# Designing a minibinder for the toxin RelE

The target is the bacterial addiction module toxin RelE.

Target sequence: MPRFKKRGLEFLGSSLKDLKALPMKVKRQVGFDLDMVQGGEVPTSAKKMKGISGVVELIELYNKDTYRAVYVTNIGDLVYVLHCFKKKSKSGIKTPKEDIDLIRQRLRLARELSKKKETTP

Starting minibinder: MLTIEELLAEYIRVRGLDAVLFRIELMPPDGDAGLTYSSRKAQEEADRLSLSEQVSVALSRFDSLSPESQADAREALREGAARRRARQ

Backbone model:
């Protein structure tokens, strides 16, 4: 094993802008968790996203609200952050369709970006 | 108690300049429209710098933050260092 192997971190679309708009304590905690993920660890806040293979969400509670940061690690040697958002409605268990659609779109983008890097001379 | 310069150096040594810059740049709630983070690009620039130069880059970014964001960034860096020591 290399002494310390760390994956690169790439934010797709507006995901970094969206993360920066979240409350400071959420941003700080997500930053810690993403650092763990870059090092190959699984944060306690991480949960596999049902219905989308390979996609993981970080779930952060703050001030009675739930925030999500969604990423994938099984595409190339990067951590791709796909989407960051506040989950609406405490009565809603499922992720809204709009957020799911965006996650799937950016998952496809991550795969395309990884393929371009493999074919670059 | 480590100074900010010592915290930056410790973090850069273990995680790289890209990780430190990410932590620092995340703290302001907005303001840099069009900011697109790429840890690969940040690390490529760091490969051309000595540790002392990397600390200077990180410190310049830290000093540009509001006092509130500086406090948040310092705490984030302190927590990260403590968590790494606990894992050794």

All structures and outcomes here are computed predictions, and none has been tested experimentally.

## The binder's first two helices and the loop beyond

Binder F22, in helix 2, rests on the target's strand residues L9 and F11, while loop residue D30 grazes target K20. What would you expect from F22->L + D30->W?

Expect much weaker binding, so the starting design remains the current lead. The variant has no reliable modelled placement. Leucine may cover the hydrophobic strand less well than a ring, but the bulky tryptophan could also be responsible.

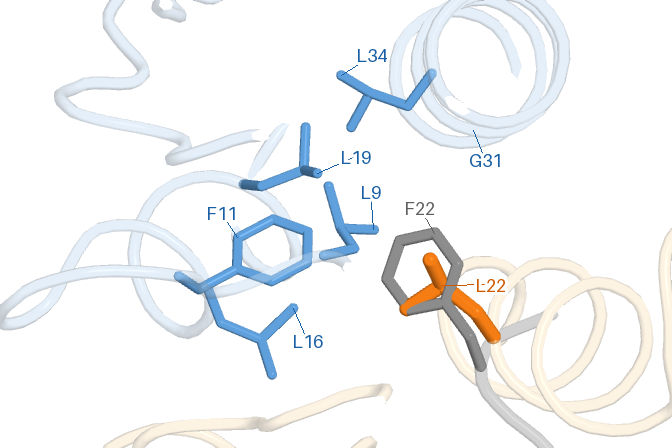
F22->L beside target L9, F11 and L19, with the old side chain gray, the new one orange and target residues blue. These views use one predicted model apiece and draw its polar contacts as dashes; the text goes by what most predictions agree on, which may be fewer bonds.

Binder D18, also in helix 2, forms a salt bridge with target K6. Does D18->Y reduce the predicted affinity?

Yes, sharply, and the variant is dropped. Its position on the target is uncertain. Tyrosine removes a negative charge and adds bulk beside a lysine, either of which could hurt.

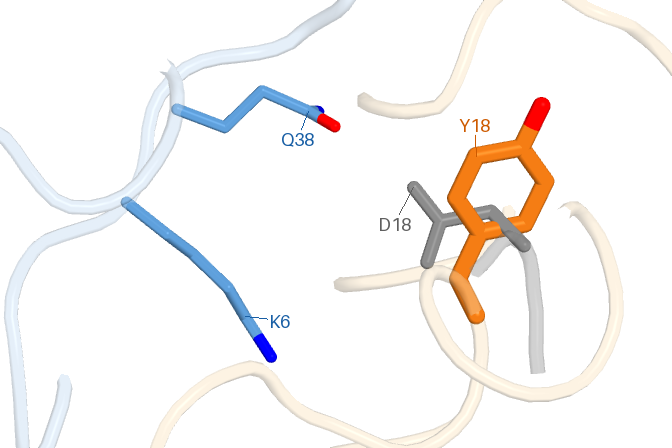
D18->Y with target K6 and Q38.

Binder Y11, in helix 1, only brushes target D35. If we make Y11->H, do we lose predicted affinity?

Yes, it falls steeply, and the current lead stays. No dependable complex emerges. So faint a contact does not explain the loss; perhaps tyrosine supports the binder's own fold.

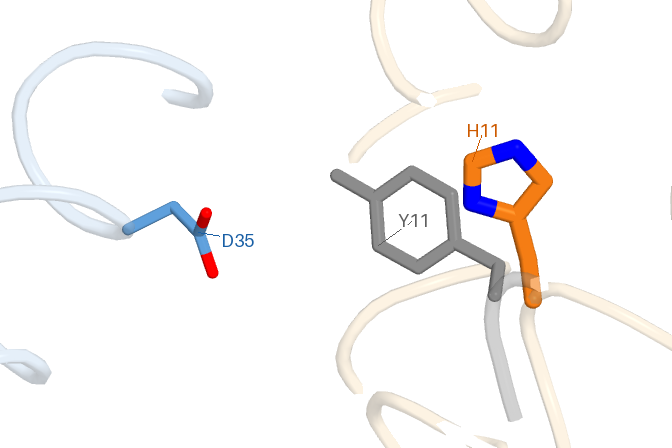
Y11->H with target D35.

## Helix 5 and the contacts around the target's strand

Binder E75, in helix 5, lies just within reach of target R28. Can the E75->Y variant out-bind the current lead in the model?

No, it falls short, and its placement is unclear. A small acidic side chain may suit the arginine's surroundings better than a large neutral ring.

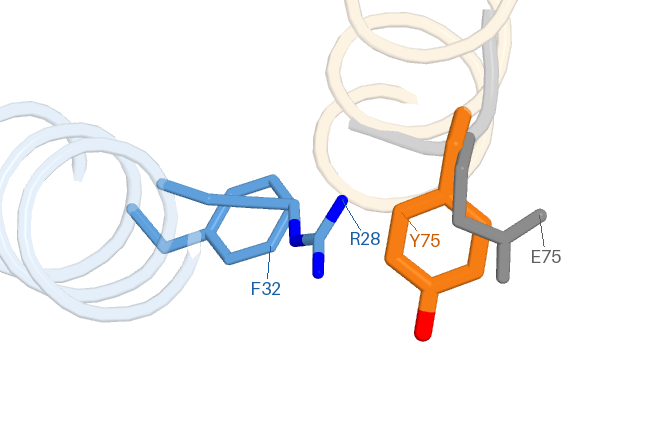
E75->Y with target R28 and F32.

Binder D18 still pairs with target K6. If we swap in the D18->A variant, is the binder predicted to hold on any differently?

Yes, it loses much of its modelled hold, and D18 stays. Again the complex is poorly defined. Since both a small and a large neutral replacement fare badly, the missing charge is a likelier cause than crowding.

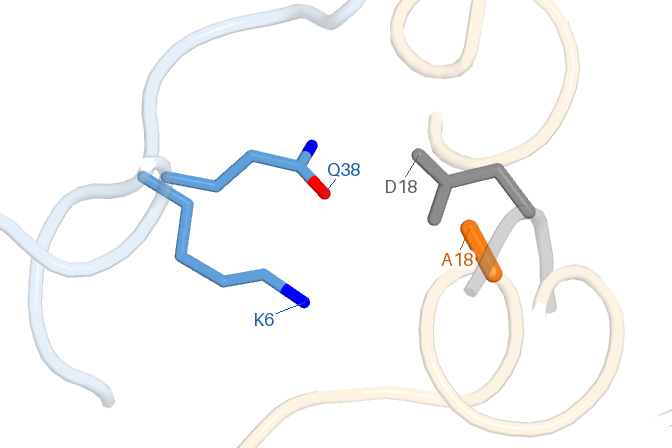
D18->A with target K6 and Q38.

Binder F22 covers target L9 and F11. Binder R40, in helix 3, pairs with target D77, leans on L78 and sits near the like-charged K117. What would you expect from F22->K + R40->K?

Expect far weaker binding; neither substitution is kept. There is no trustworthy arrangement to inspect. Putting a charge on a hydrophobic patch seems the greater disturbance, since position 40 stays positive, but the two are not tested separately.

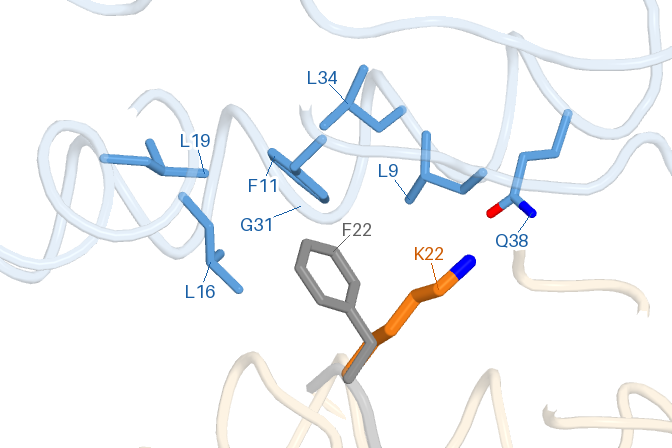
F22->K near target L9, F11 and L34, with the variant laid onto the earlier design's pose.

Binder A19, in helix 2, skims target K6, and loop residue Y37 lies against target L9, F11 and L16. Does A19->W + Y37->S reduce the predicted affinity?

Yes, greatly, so the current lead is unchanged. The variant finds no clear placement. Tryptophan may crowd the interface, while serine gives up a broad hydrophobic surface.

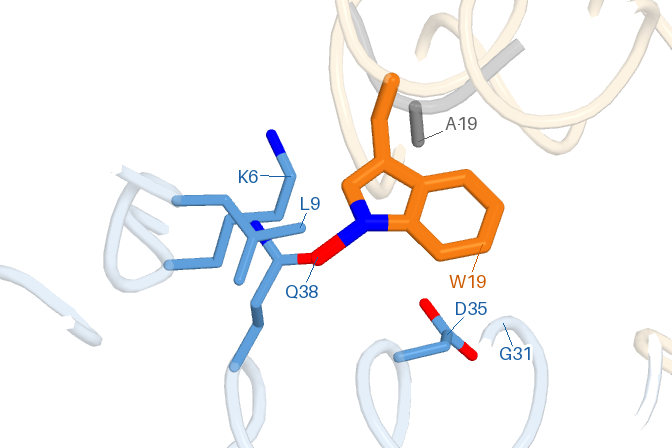
A19->W with target K6, L9 and D35.

## The side facing target M24, R28 and F32

Binder loop residue M27 touches target M24 and makes a backbone hydrogen bond to K27; binder R83, in helix 5, lies on target F32. If we make M27->G + R83->Y, do we lose predicted affinity?

Yes, a great deal, and the pair is discarded. New contacts cannot be read reliably. Glycine removes packing and may loosen the loop, though tyrosine could also fit poorly.

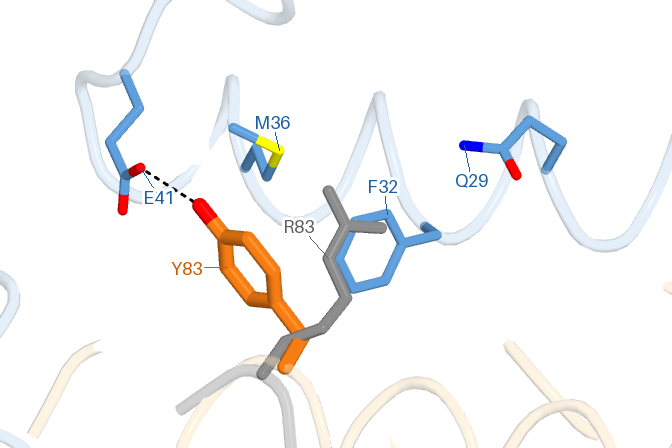
R83->Y with target Q29, F32, M36 and E41.

In helix 5, binder E79 forms a salt bridge with target R28, and G80 grazes target F32. Can the E79->P + G80->S variant out-bind the current lead in the model?

No, it falls far short, with no convincing placement. Proline removes the charge and tends to break helices, while serine adds bulk where there may be little room.

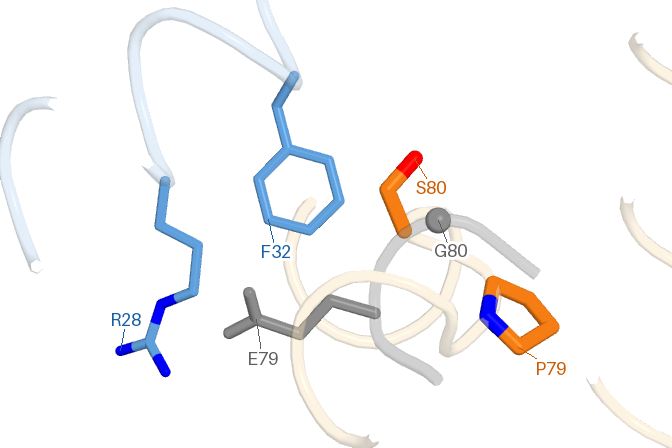
E79->P + G80->S near target R28 and F32, with the variant laid onto the earlier design's pose.

Binder M27 meets target M24 and K27, and binder E79 pairs with target R28. If we swap in M27->Y + E79->V, does the predicted hold change?

Yes, it weakens, and the current lead stands. The modelled complex is unreliable. The loss could come from the missing acid, valine's poor fit in helices, or a rigid ring replacing flexible methionine.

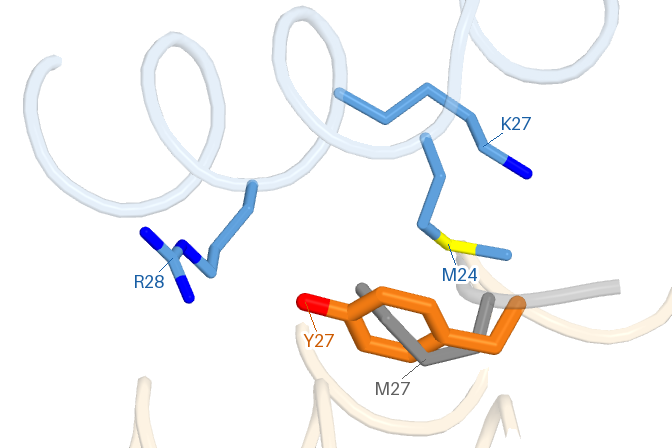
M27->Y with target M24, K27 and R28.

## The rim, the long loop and helix 5

Binder R40 contacts target D77 and L78 near K117, while R87, at the end of helix 5, packs and forms a salt bridge with target E41. What would you expect from R40->V + R87->N?

Expect roughly unchanged binding, so the variant is not adopted. V40 still touches target L78, N87 makes no lasting contact, and binder Y37 leaves target L9. These salt bridges seem dispensable, perhaps because they are exposed to water or because relieving repulsion from target K117 compensates.

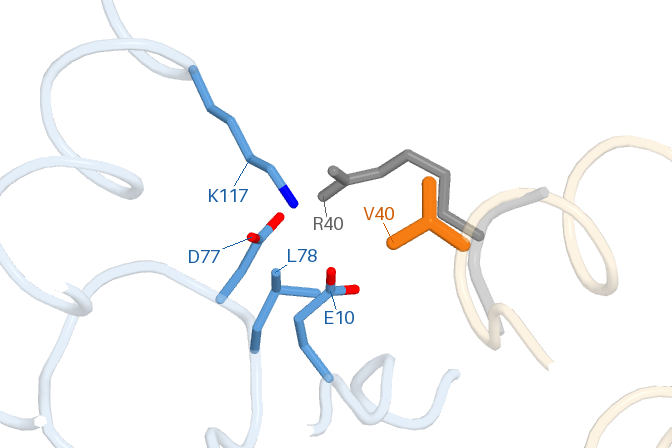
R40->V with target E10, D77, L78 and K117.

Binder loop residue L35 nestles against target L16 and K20. Does L35->F reduce the predicted affinity?

No, it leaves it about as is, and L35 stays. The ring only brushes target F11 and G13, while binder D30 gains a backbone hydrogen bond to target K20. The loop appears to adjust without net benefit.

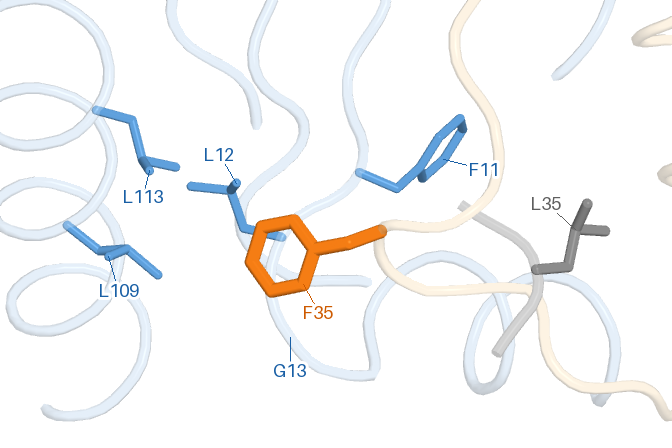
L35->F near target F11, L12 and G13, with the old binder laid onto the new pose.

Binder E79 pairs with target R28, and its neighbour G80 skims target F32. If we make E79->F + G80->V, do we lose predicted affinity?

Yes, heavily, and both are rejected. No well-defined complex forms in the model. Every variant that removes E79 fares worse, which suggests the acid matters, but each carries another substitution. Here valine may crowd target F32.

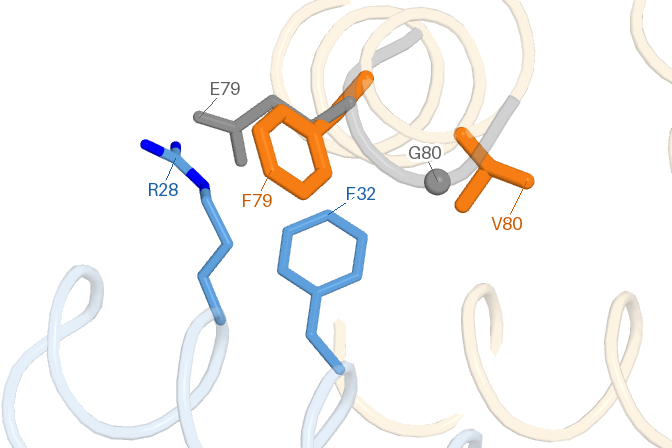
E79->F + G80->V with target R28 and F32.

Binder L35 still lies on target L16 and K20. Can the L35->A variant out-bind the current lead in the model?

No, it ties and is not kept. Alanine has no lasting target contact, and binder R40 loses its salt bridge with target D77. With both larger and smaller residues tolerated, position 35 probably contributes little.

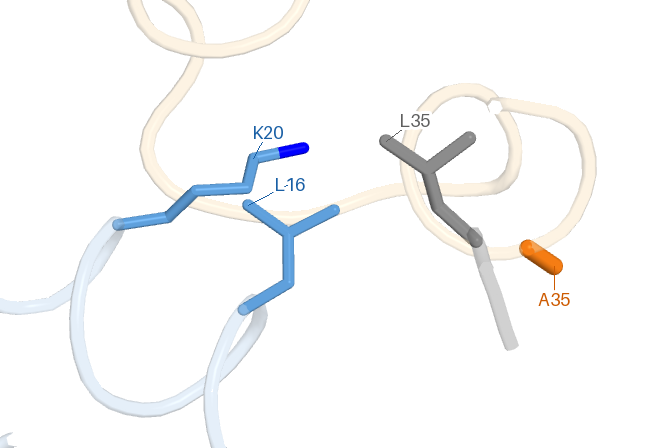
L35->A with target L16 and K20.

## Across the target's helices and strand

Binder L7, in helix 1, has no regular target contact. Binder R23, in helix 2, hydrogen-bonds to the backbone of target G31 and forms a salt bridge with D35. If we swap in L7->E + R23->Y, does the predicted hold change?

Yes, it improves, and this variant becomes the current lead. Y23 lies on target G31 and F32, while E7 stays out of contact. Binder E25 gains a salt bridge with target K20, though binder Y37 and R40 lose target L9 and D77, respectively. Glycine plausibly leaves a flat spot for the ring, but an indirect contribution from E7 cannot be excluded.

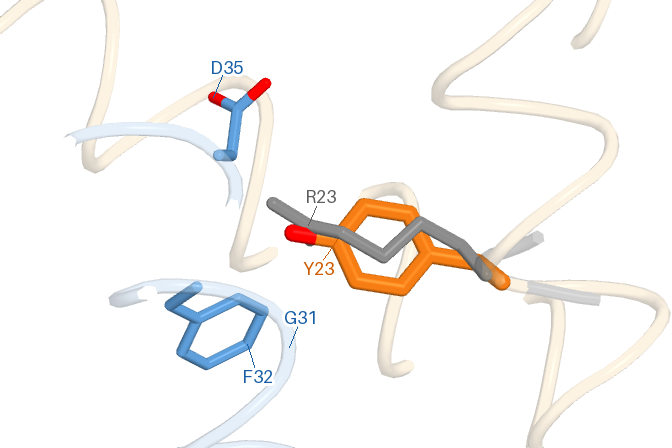
R23->Y with target G31, F32 and D35.

In this lead, binder R15, in helix 1, packs against target D35 and forms a salt bridge with it. What would you expect from R15->I?

Expect much stronger binding, making this the current lead. I15 merely grazes target K6, and binder Q43 gains a hydrogen bond to the backbone of target R7. These contacts hardly explain so large a gain. Removing a long, positive side chain near target K6 may let the binder settle better.

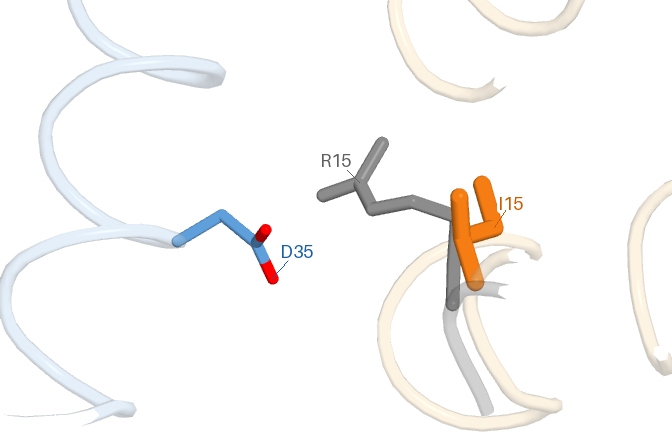
R15->I with target D35.

Binder F22 now covers target L9, F11 and G31. Does F22->I reduce the predicted affinity?

Yes, severely, so F22 stays. Isoleucine still reaches target L9 and F11 but not G31. Binder S38 gains a hydrogen bond to target E10, while binder Q43 loses its bond to target R7. This lone substitution suggests that hydrophobicity is not enough and the ring's breadth matters, in keeping with the leucine and lysine variants.

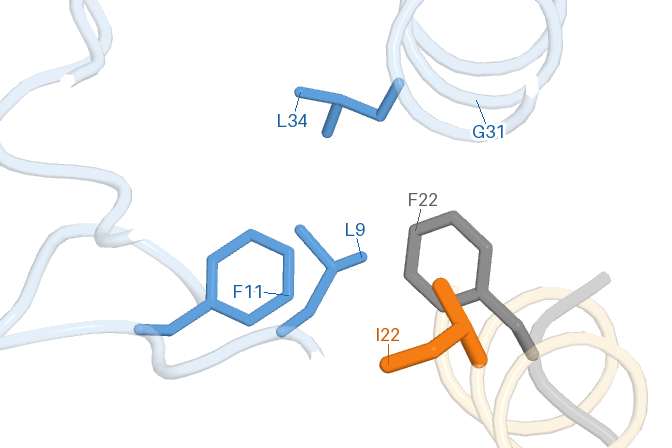
F22->I with target L9, F11, G31 and L34.

In helix 5, binder E75 brushes target R28 and A76 packs against it. If we make E75->D + A76->V, do we lose predicted affinity?

No, we gain it, and the pair joins the current lead. D75 still only brushes target R28, whereas V76 reaches both R28 and F32. Binder E25 adds packing on target K20, and binder M27 loses its backbone bond to target K27. Valine's extra hydrophobic contact is a plausible cause, although the shorter acid may also help.

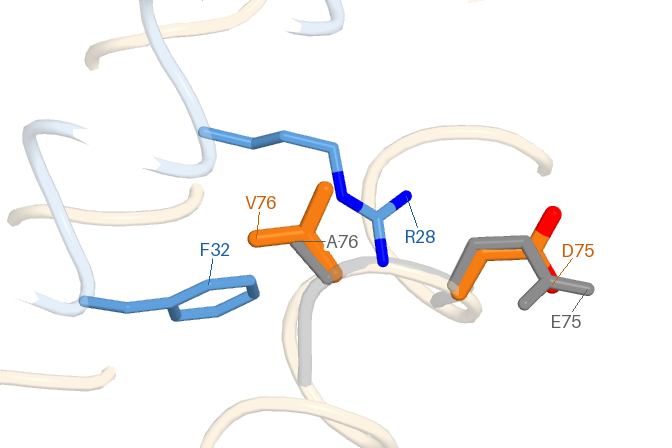
E75->D + A76->V with target R28 and F32.

Binder E25, in helix 2, holds target K20 through packing, a salt bridge and a backbone hydrogen bond, and binder Y37 rests on target L16. Can the E25->L + Y37->T variant out-bind the current lead in the model?

No, it falls short. L25 keeps the backbone bond and touches target L16, while T37 only skims target L9, E10 and F11. Binder D18 regains its salt bridge with target K6, and S39 a backbone bond with target L9, but binder F22 and R40 lose target L34 and E10, respectively. Giving up the acid, the aromatic ring or both probably outweighs the gains.

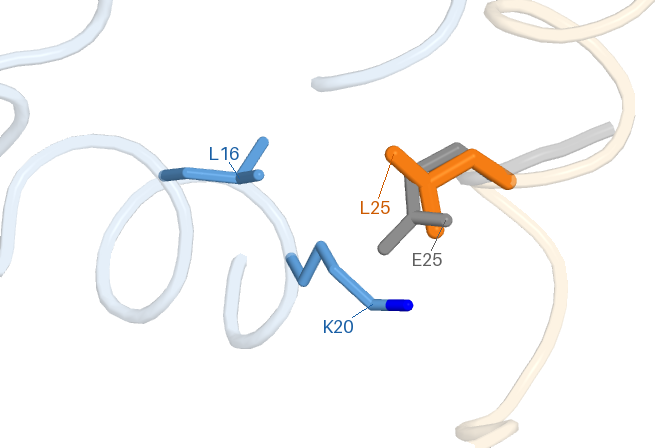
E25->L with target L16 and K20.

## The whole interface

The best design carries L7->E + R15->I + R23->Y + E75->D + A76->V. It has a confidently modelled interface and is predicted to bind far better than the start.

Its sequence: MLTIEEELAEYIRVIGLDAVLFYIELMPPDGDAGLTYSSRKAQEEADRLSLSEQVSVALSRFDSLSPESQADARDVLREGAARRRARQ

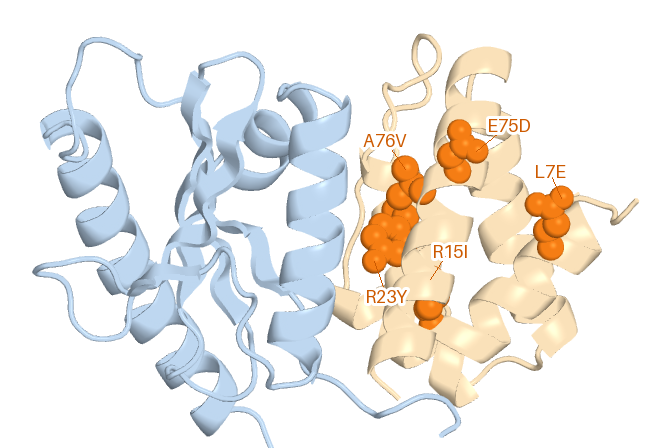
The final complex, with the target pale blue, the binder pale orange and side chains that differ from the start as orange spheres.

What does this target want from a binder?

The predictions favor a hydrophobic centre. Phenylalanine at binder position 22 covers target L9, F11, L19 and L34, flanked by binder L26, M27 and Y37. Tyrosine at 23 and valine at 76 meet target F32, though each arrives with a second substitution. At 15, isoleucine is strongly preferred to arginine.

Around that centre, the predictions favor acids at binder 18, near target K6, and at 25, beside target K20. Acids at 75 and 79 also look worth keeping, although E79 ends up against target F32 and D18 no longer forms its salt bridge. Binder position 35 is tolerant, and the arginines at 40 and 87 appear replaceable in the starting design.

The predictions argue against aliphatic or charged residues at 22, histidine at 11 and tyrosine at 75. With less certainty, they also disfavor shrinking Y37, replacing M27, enlarging A19 or G80, and putting proline in helix 5.